# Tuning an antibody against an AlpA family phage regulatory protein

The target is an AlpA family phage regulatory protein from Burkholderiales.

Target sequence: MSEPVIPSGAQCLPPAKARAKFGKGNTWLWDKVKNDPDFPKPVYLGPKSPVFIEQHLDAYIAKCALRSAEAV

Starting antibody Fv, numbered sequentially along each chain: VH: EVKLVESGGGLVKPGGSLKLSCTASGIIHEYGAESWVRQIPEKRLEWVASILYNGKTSYPDSVKGRFTISRDNVRNILYLQMSSLRSEDTALYYCARSDGDEYWGQGTLVTVSS VL: DIVMTQAAFSNPVTLGTSASISCRSTKSLVNSFGVTYLYWYLQKPGQSPQLLIYQGSNRASGVPDRFSSSGSGTDFTLRISRVEAEDVGVYYCAQDKNFTETFGGGTKLEIK

The predicted pose of the binder on its target:
């Protein structure tokens, strides 16, 4: 209950590093979390400690790349 | 910009109850965390409750069982229900919201005295 | 609970020079994923606290790069380069490991 389950070998990124993978700001990140059902939700390691699992962000990037290729 | 405003503070006798409210204006990101933090002037800050976007709540032992944090998601109001109040609960109570950035209100004063 | 310890006062500094504020925790604030549960806040006179640094060394939005945090494990330092008059106030370190939060006692920054 007090500790979230995180996959073995996961790399956890604070919000600043998570949004840096996209070259975007804080508002963009949290709007994506809210409005895009495919975007990974944060995991809280403490009451003020959200992190994003990098593997999930990489999967999201791959999905976006696939959608762009299909639109051609 | 986000502005947070606390209300509901006042004078209450030991053993009494009080419910604090925190209202927000401006754009609020949904997947954040909210908290109540109290302070006696020029003294240490003390966290007293947190609630995550998914409803998970956390409390320190000093208030667990006496304080309850909750939200009205429709009206975007954060609450702190305080019961069995003691003189050591006297403080300025801030609400705060954290979703990458962090915003604090001005505080509402709670005085527990006979 | 993890206790956060700060000196009550910093050495007074001249405007435009650097200041350092130390913070020590009774337990390590780094978890097995490399995440650091350390936060820095500034409370200016008559104001509520404002977040400066989150999760170790990440600056909050709008915080100038002259604020930085370093350290590891249990010993942390907030450095303020080119101190300005508006930097006056009390600086708190804080932690949120194990779903509990605790704050240091605060360090008052004094300008000469």
């Amino acid at each position: 209950m007090s500790e979230p389950v995180i996959p073995s070998g996961a790399q956890c990124l604070p919000p600043a590093k998570a949004r840096a993978k996209f070259g975007k700001g804080n508002t963009w990140l949290w709007d994506k979390v809210k409005n895009d059902p495919d975007f990974p939700k944060p995991v809280y390691l403490g009451p003020k400690s959200p992190v994003f699992i990098e593997q999930h962000l990489d999967a999201y990037i791959a999905k976006c790349a696939l959608r762009s290729a299909e639109a051609v | 910009e986000v502005k947070l405003v606390e209300s509901g503070g006042g004078l209450v006798k030991p053993g009494g109850s009080l419910k604090l409210s925190c209202t927000a204006s401006g754009i609020i990101h949904e997947y954040g965390a909210e908290s109540w933090v109290r302070q006696i002037p020029e003294k240490r800050l003390e966290w007293v409750a947190s609630i995550l976007y998914n409803g998970k709540t956390s409390y320190p032992d000093s208030v667990k069982g006496r304080f309850t944090i909750s939200r009205d998601n429709v009206r975007n109001i954060l609450y702190l229900q305080m019961s069995s109040l003691r003189s050591e609960d006297t403080a300025l109570y801030y609400c705060a919201r954290s979703d990458g950035d962090e915003y604090w209100g001005q505080g509402t004063l709670v005085t527990v005295s006979s | 609970d993890i206790v956060m310890t700060q000196a009550a006062f910093s050495n007074p500094v001249t405007l435009g020079t650097s200041a350092s504020i130390s913070c020590r925790s009774t337990k390590s604030l780094v978890n097995s994923f490399g995440v650091t549960y350390l936060y820095w806040y500034l409370q200016k006179p008559g104001q509520s606290p404002q977040l400066l640094i989150y999760q170790g060394s990440n600056r909050a939005s709008g915080v100038p790069d002259r604020f930085s945090s370093s350290g590891s494990g249990t010993d942390f330092t907030l450095r303020i380069s080119r101190v300005e008059a508006e930097d006056v106030g009390v600086y708190y370190c804080a932690q949120d490991k194990n779903f509990t939060e605790t704050f240091g006692g605060g360090t008052k920054l004094e300008i000469k």

Nothing here is measured in a lab: the structures and the effects of substitutions all come from computational prediction.

## CDR-H2 and CDR-H3

The first trial is VH Y53->S. The tyrosine rests against target Y44 and hydrogen bonds to the backbone of P42. With serine in its place, the binder is predicted to engage the target less well. Serine makes no lasting contact, probably because its hydroxyl lacks the reach that the ring provides. The starting design remains the template, the best design so far, on which each trial builds.

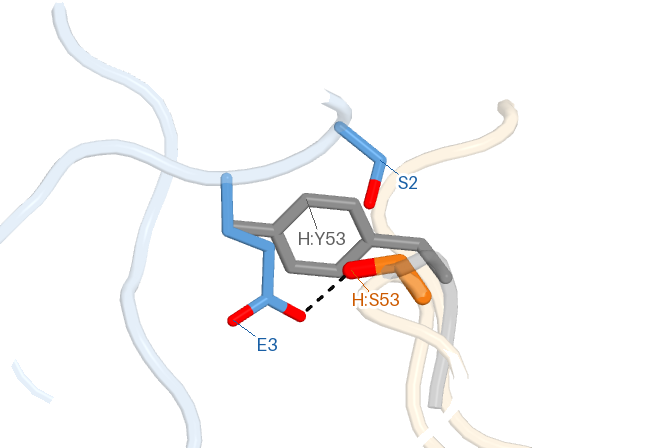
VH Y53->S near target S2 and E3, with the old binder overlaid on the new pose, the old side chain in gray, the new one in orange and target residues in blue. Dashes in these pictures mark polar contacts in a single prediction; some don't hold up in repeat predictions, and the text doesn't count them.

Next come VH D99->Y and VH D101->L together. VH D99 shares a backbone hydrogen bond with target W30, while VH D101 hydrogen bonds to target N26. Against the template, the computed outcome is strongly negative, and no reliable binding pose emerges. Trading two small acids for larger, uncharged residues may disrupt this polar patch, but the trial cannot divide the blame.

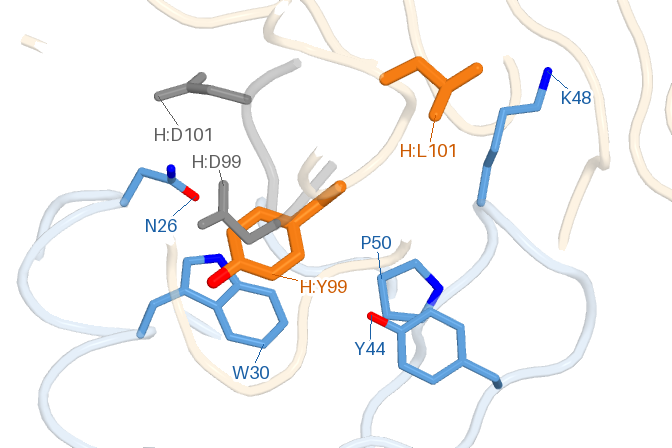
VH D99->Y and VH D101->L with target N26, W30, Y44, K48 and P50.

## CDR-L1 and CDR-H3, with a visit to CDR-H1

VL F33->R replaces a ring that lies against target I6 and C12. Predicted affinity improves. The arginine keeps touching I6 and hydrogen bonds to the target backbone at I6, P7 and A10, while VL N31 picks up target E3. This N-terminal loop seems to offer backbone oxygens that a long hydrogen-bond donor can use and phenylalanine cannot. The substitution joins the template.

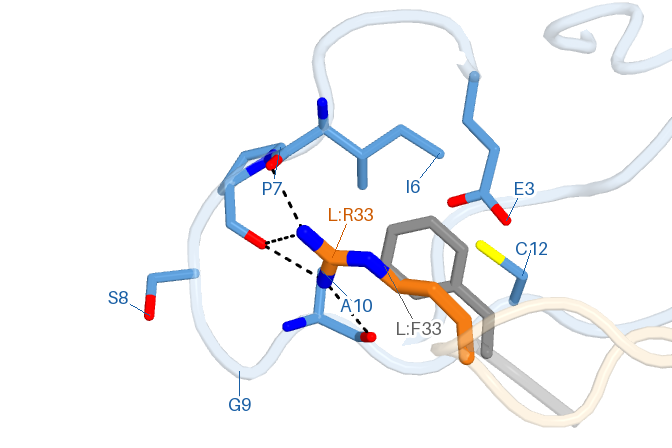
VL F33->R with target E3, I6 through A10, and C12.

VH E102->R reverses the charge of a residue that forms a salt bridge with target K48. This change will likely impair binding. The arginine only grazes target N26, and although VH S35 and VH D101 now reach K48, the salt bridge from this position is gone. Placing a positive charge near the lysine is a plausible cause.

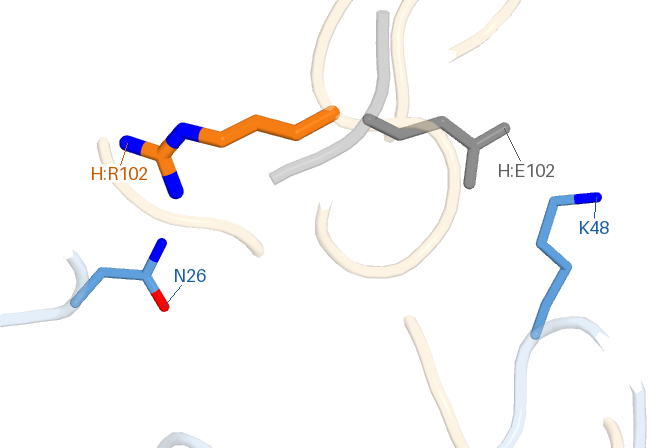
VH E102->R with target N26 and K48.

The next trial pairs VH E30->D with VL R33->K. The glutamate leans on target K34, and the arginine holds the backbone of the target's N-terminal loop. The computed outcome is flat, so the template stays. The aspartate hardly reaches K34, and the lysine skims the loop without arginine's hydrogen bonds. Those particular bonds may therefore be dispensable, though neither substitution is tested alone.

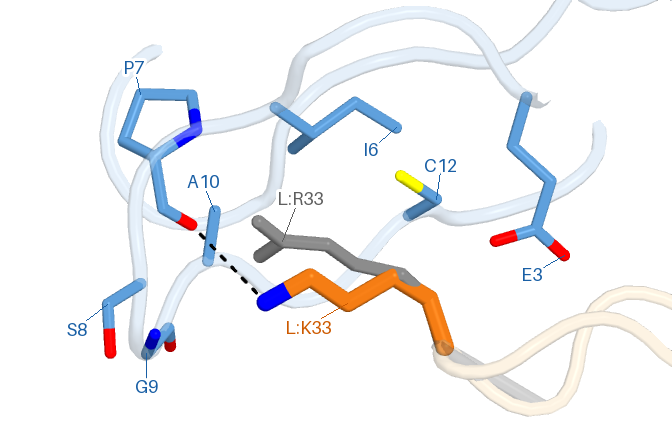
VL R33->K with target E3, I6 through A10, and C12.

VH D101->L, now on its own, removes the side chain that hydrogen bonds to target N26. Predicted affinity falls sharply, and again no trustworthy pose is found. This substitution is thus damaging even without VH D99->Y, whose own effect remains unknown. Leucine's side chain cannot hydrogen bond, and losing a negative charge near target K48 may add to the cost.

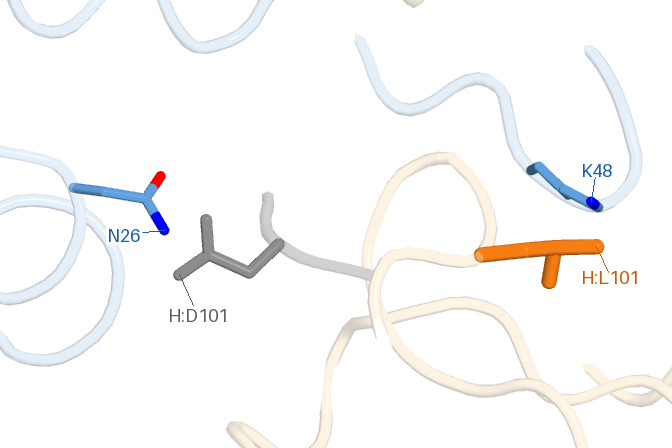
VH D101->L with target N26 and K48, the variant overlaid on the template's pose.

VL Y37->S trims away a ring that sits against target L45. Engagement will likely be preserved, and the template is unchanged. The serine has no stable contact, and some links to target E3 and I6 disappear, while VH Y31 gains one to target P42. The tyrosine apparently brings little net benefit here.

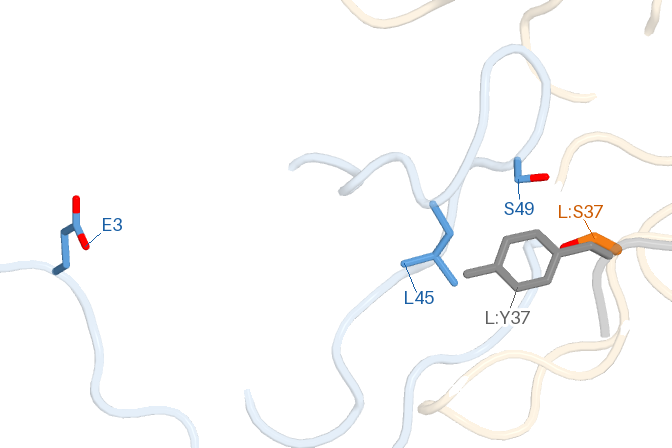
VL Y37->S with target E3, L45 and S49.

## CDR-L2 and the heavy-chain loops

VL Q55->D alters a residue that touches target P14 and hydrogen bonds to the backbone of P50. Compared with the template, the computed outcome is negative. Aspartate keeps the P14 contact but loses the hydrogen bond, and several CDR-H1 contacts with target W30 and Y44 also go. The likely reason is that glutamine's amide can donate to a backbone oxygen, whereas a shorter carboxylate cannot.

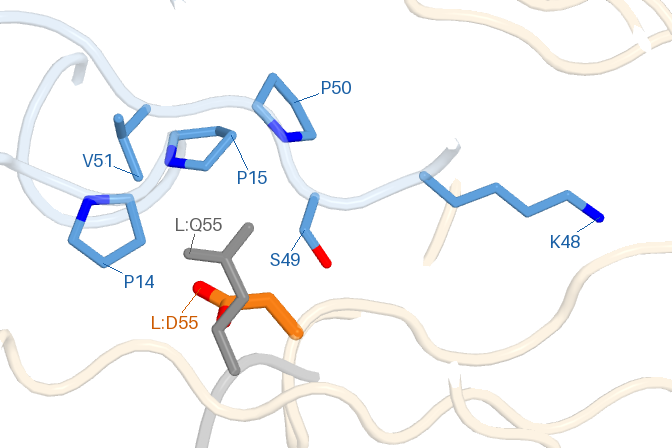
VL Q55->D with target P14, P15 and K48 through V51.

VH S50->Y and VH G100->L add bulk at two lightly engaged positions. The serine just brushes target P47, and the glycine brushes N26 and W30. Predicted affinity declines. Yet both new residues make contact, the tyrosine with target P47 and the leucine with P15, N26 and W30. VH Y53 loses its hydrogen bond to target P42, so the extra bulk may shift the fit, though either substitution could be responsible.

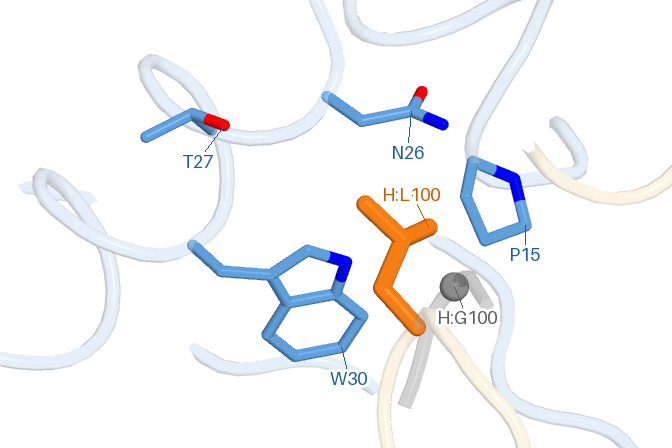
VH G100->L with target P15, N26, T27 and W30.

VH L52->F enlarges a side chain nestled against target Y44 and P47. With this substitution, binding is expected to be severely impaired. The phenylalanine touches G46 and P47 but leaves Y44, and light-chain contacts with target E3, I6 and P15 are lost. A rigid ring may be too large for this spot, moving the whole binder.

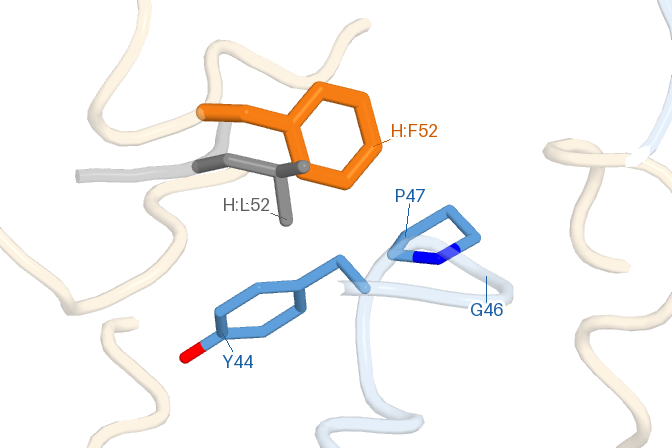
VH L52->F with target Y44, G46 and P47.

## Around target K48 and its neighboring strands

VH E102->D shortens the acid that pairs with target K48. The computed outcome is level with the template, which stays as it is. Aspartate makes no persistent target contact, so this salt bridge appears optional. Read alongside VH E102->R, the result suggests that charge matters more than reach at this position.

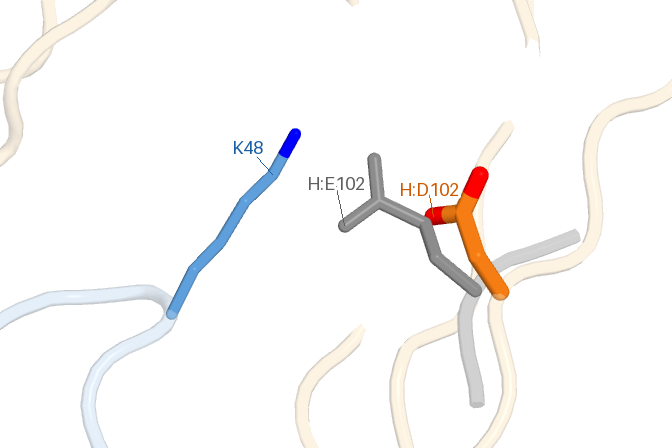
VH E102->D with target K48.

VL D96->H changes a well-connected CDR-L3 residue. The aspartate lies against target G46 and P47 and hydrogen bonds to the backbone of K48 and S49, as well as to the S49 side chain. Predicted affinity drops. Histidine touches K48 and keeps a backbone hydrogen bond with S49, but the rest of the network is lost. A compact carboxylate probably fits this turn better than a larger, mostly neutral ring.

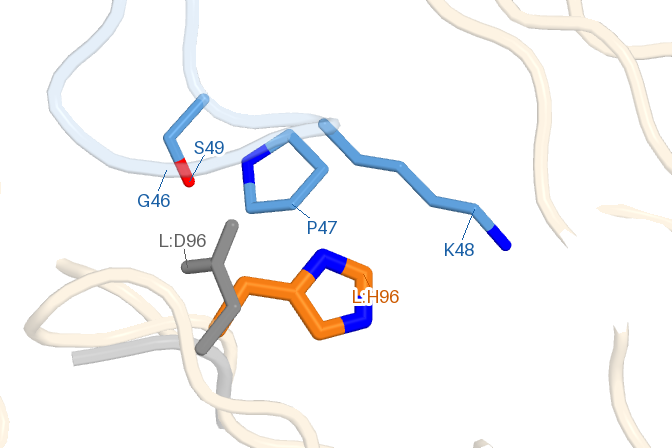
VL D96->H with target G46, P47, K48 and S49.

VL Y39->K replaces a tyrosine that hydrogen bonds to target S49 and the backbone of K48. The binder's engagement will likely be badly weakened, and the prediction yields no dependable pose. With no contacts to inspect, the cause is uncertain, but a new positive charge right beside target K48 is a reasonable suspect.

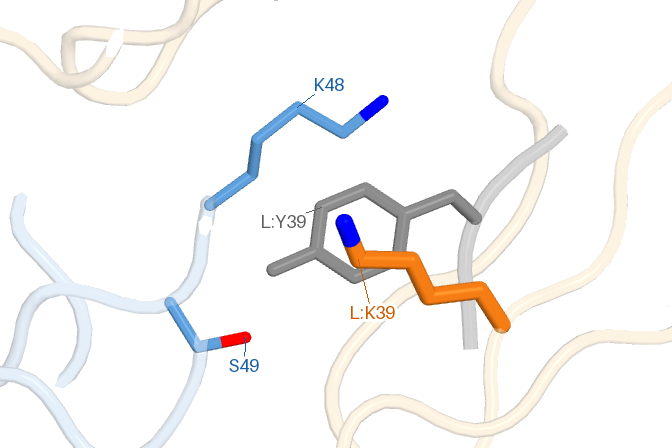
VL Y39->K with target K48 and S49.

VL Y37->F removes only the hydroxyl from the ring resting on target L45. The computed outcome is positive for binding, and this design becomes the template. Phenylalanine contacts both L45 and S49, and VH Y31 gains target P42. Since serine here is neutral, one reading is that the ring helps while tyrosine's hydroxyl offsets that benefit beside a nonpolar leucine.

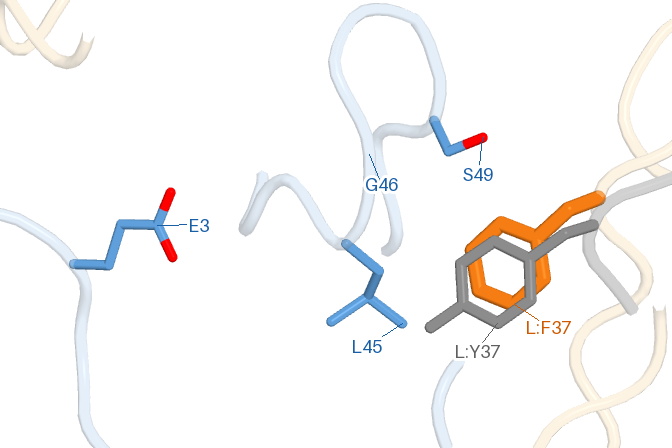
VL Y37->F with target E3, L45, G46 and S49.

VL D96->S puts a smaller, uncharged residue in place of the aspartate that grips target G46 through S49. Predicted affinity is lower than the template's. Serine makes only glancing contact with the turn, and CDR-H1 loses contacts with target K34, P42 and Y44. With both a larger and a smaller replacement faring worse, the carboxylate itself seems to be what counts.

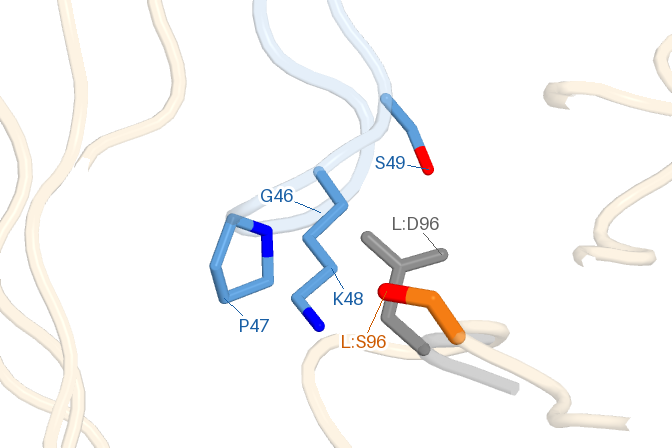
VL D96->S with target G46, P47, K48 and S49.

VH L52->I and VL Y39->Q arrive together. The leucine touches target Y44 and P47, while the tyrosine lies against target K48 and hydrogen bonds to its backbone and to S49. With both substitutions, engagement will likely be enhanced, and both are kept. Isoleucine retains Y44, glutamine retains K48 without the hydrogen bonds, and VH E30 and VH Y31 now reach target M1.

Neither substitution can take the credit alone, and the contacts do not clearly explain the gain. Still, isoleucine avoids phenylalanine's bulk and glutamine avoids lysine's charge, which fits the earlier trials at these positions.

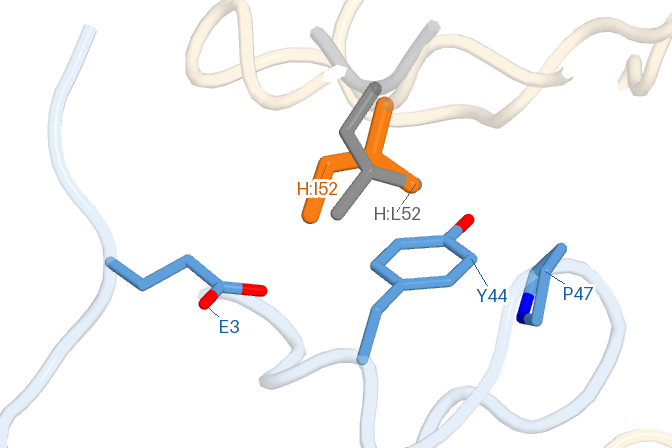
VH L52->I with target E3, Y44 and P47.

## What the target wants from a binder

The best design overall carries VH L52->I, VL F33->R, VL Y37->F and VL Y39->Q. It is predicted to bind far better than the starting antibody, with a confidently modelled interface.

Final sequence: VH: EVKLVESGGGLVKPGGSLKLSCTASGIIHEYGAESWVRQIPEKRLEWVASIIYNGKTSYPDSVKGRFTISRDNVRNILYLQMSSLRSEDTALYYCARSDGDEYWGQGTLVTVSS VL: DIVMTQAAFSNPVTLGTSASISCRSTKSLVNSRGVTFLQWYLQKPGQSPQLLIYQGSNRASGVPDRFSSSGSGTDFTLRISRVEAEDVGVYYCAQDKNFTETFGGGTKLEIK

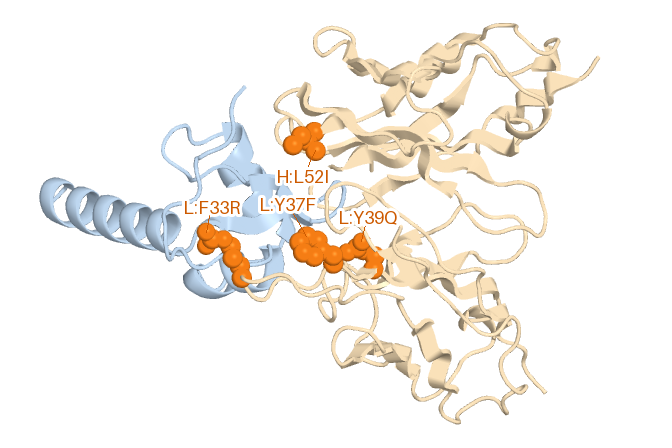
The final complex, with the target in pale blue, the binder in pale orange and side chains that differ from the start as orange spheres.

The predictions favor acidic and neutral polar residues around target K48. VL D96 holds the turn, VL E101 and VH E102 form salt bridges with the lysine, and VL Y41 hydrogen bonds to it. VH position 102 accepts either acid, and VL position 39 accepts tyrosine or, alongside VH I52, glutamine. Nearby, the predictions favor keeping aspartate at VH 101 for target N26 and glutamine at VL 55 for the backbone of target P50.

Along target Y44 through P47, they favor well-sized nonpolar and aromatic side chains: leucine or isoleucine at VH 52, tyrosine at VH 53 and phenylalanine at VL 37. VH Y31 and VL F99 also cover this stretch, though neither is varied. Facing the target's N-terminal loop, a long basic residue at VL 33 is preferred to phenylalanine.

The predictions argue against positive charge near target K48, leucine at VH 101, a large ring at VH 52, and adding bulk at VH 50 and VH 100 together, even when that bulk makes new contacts.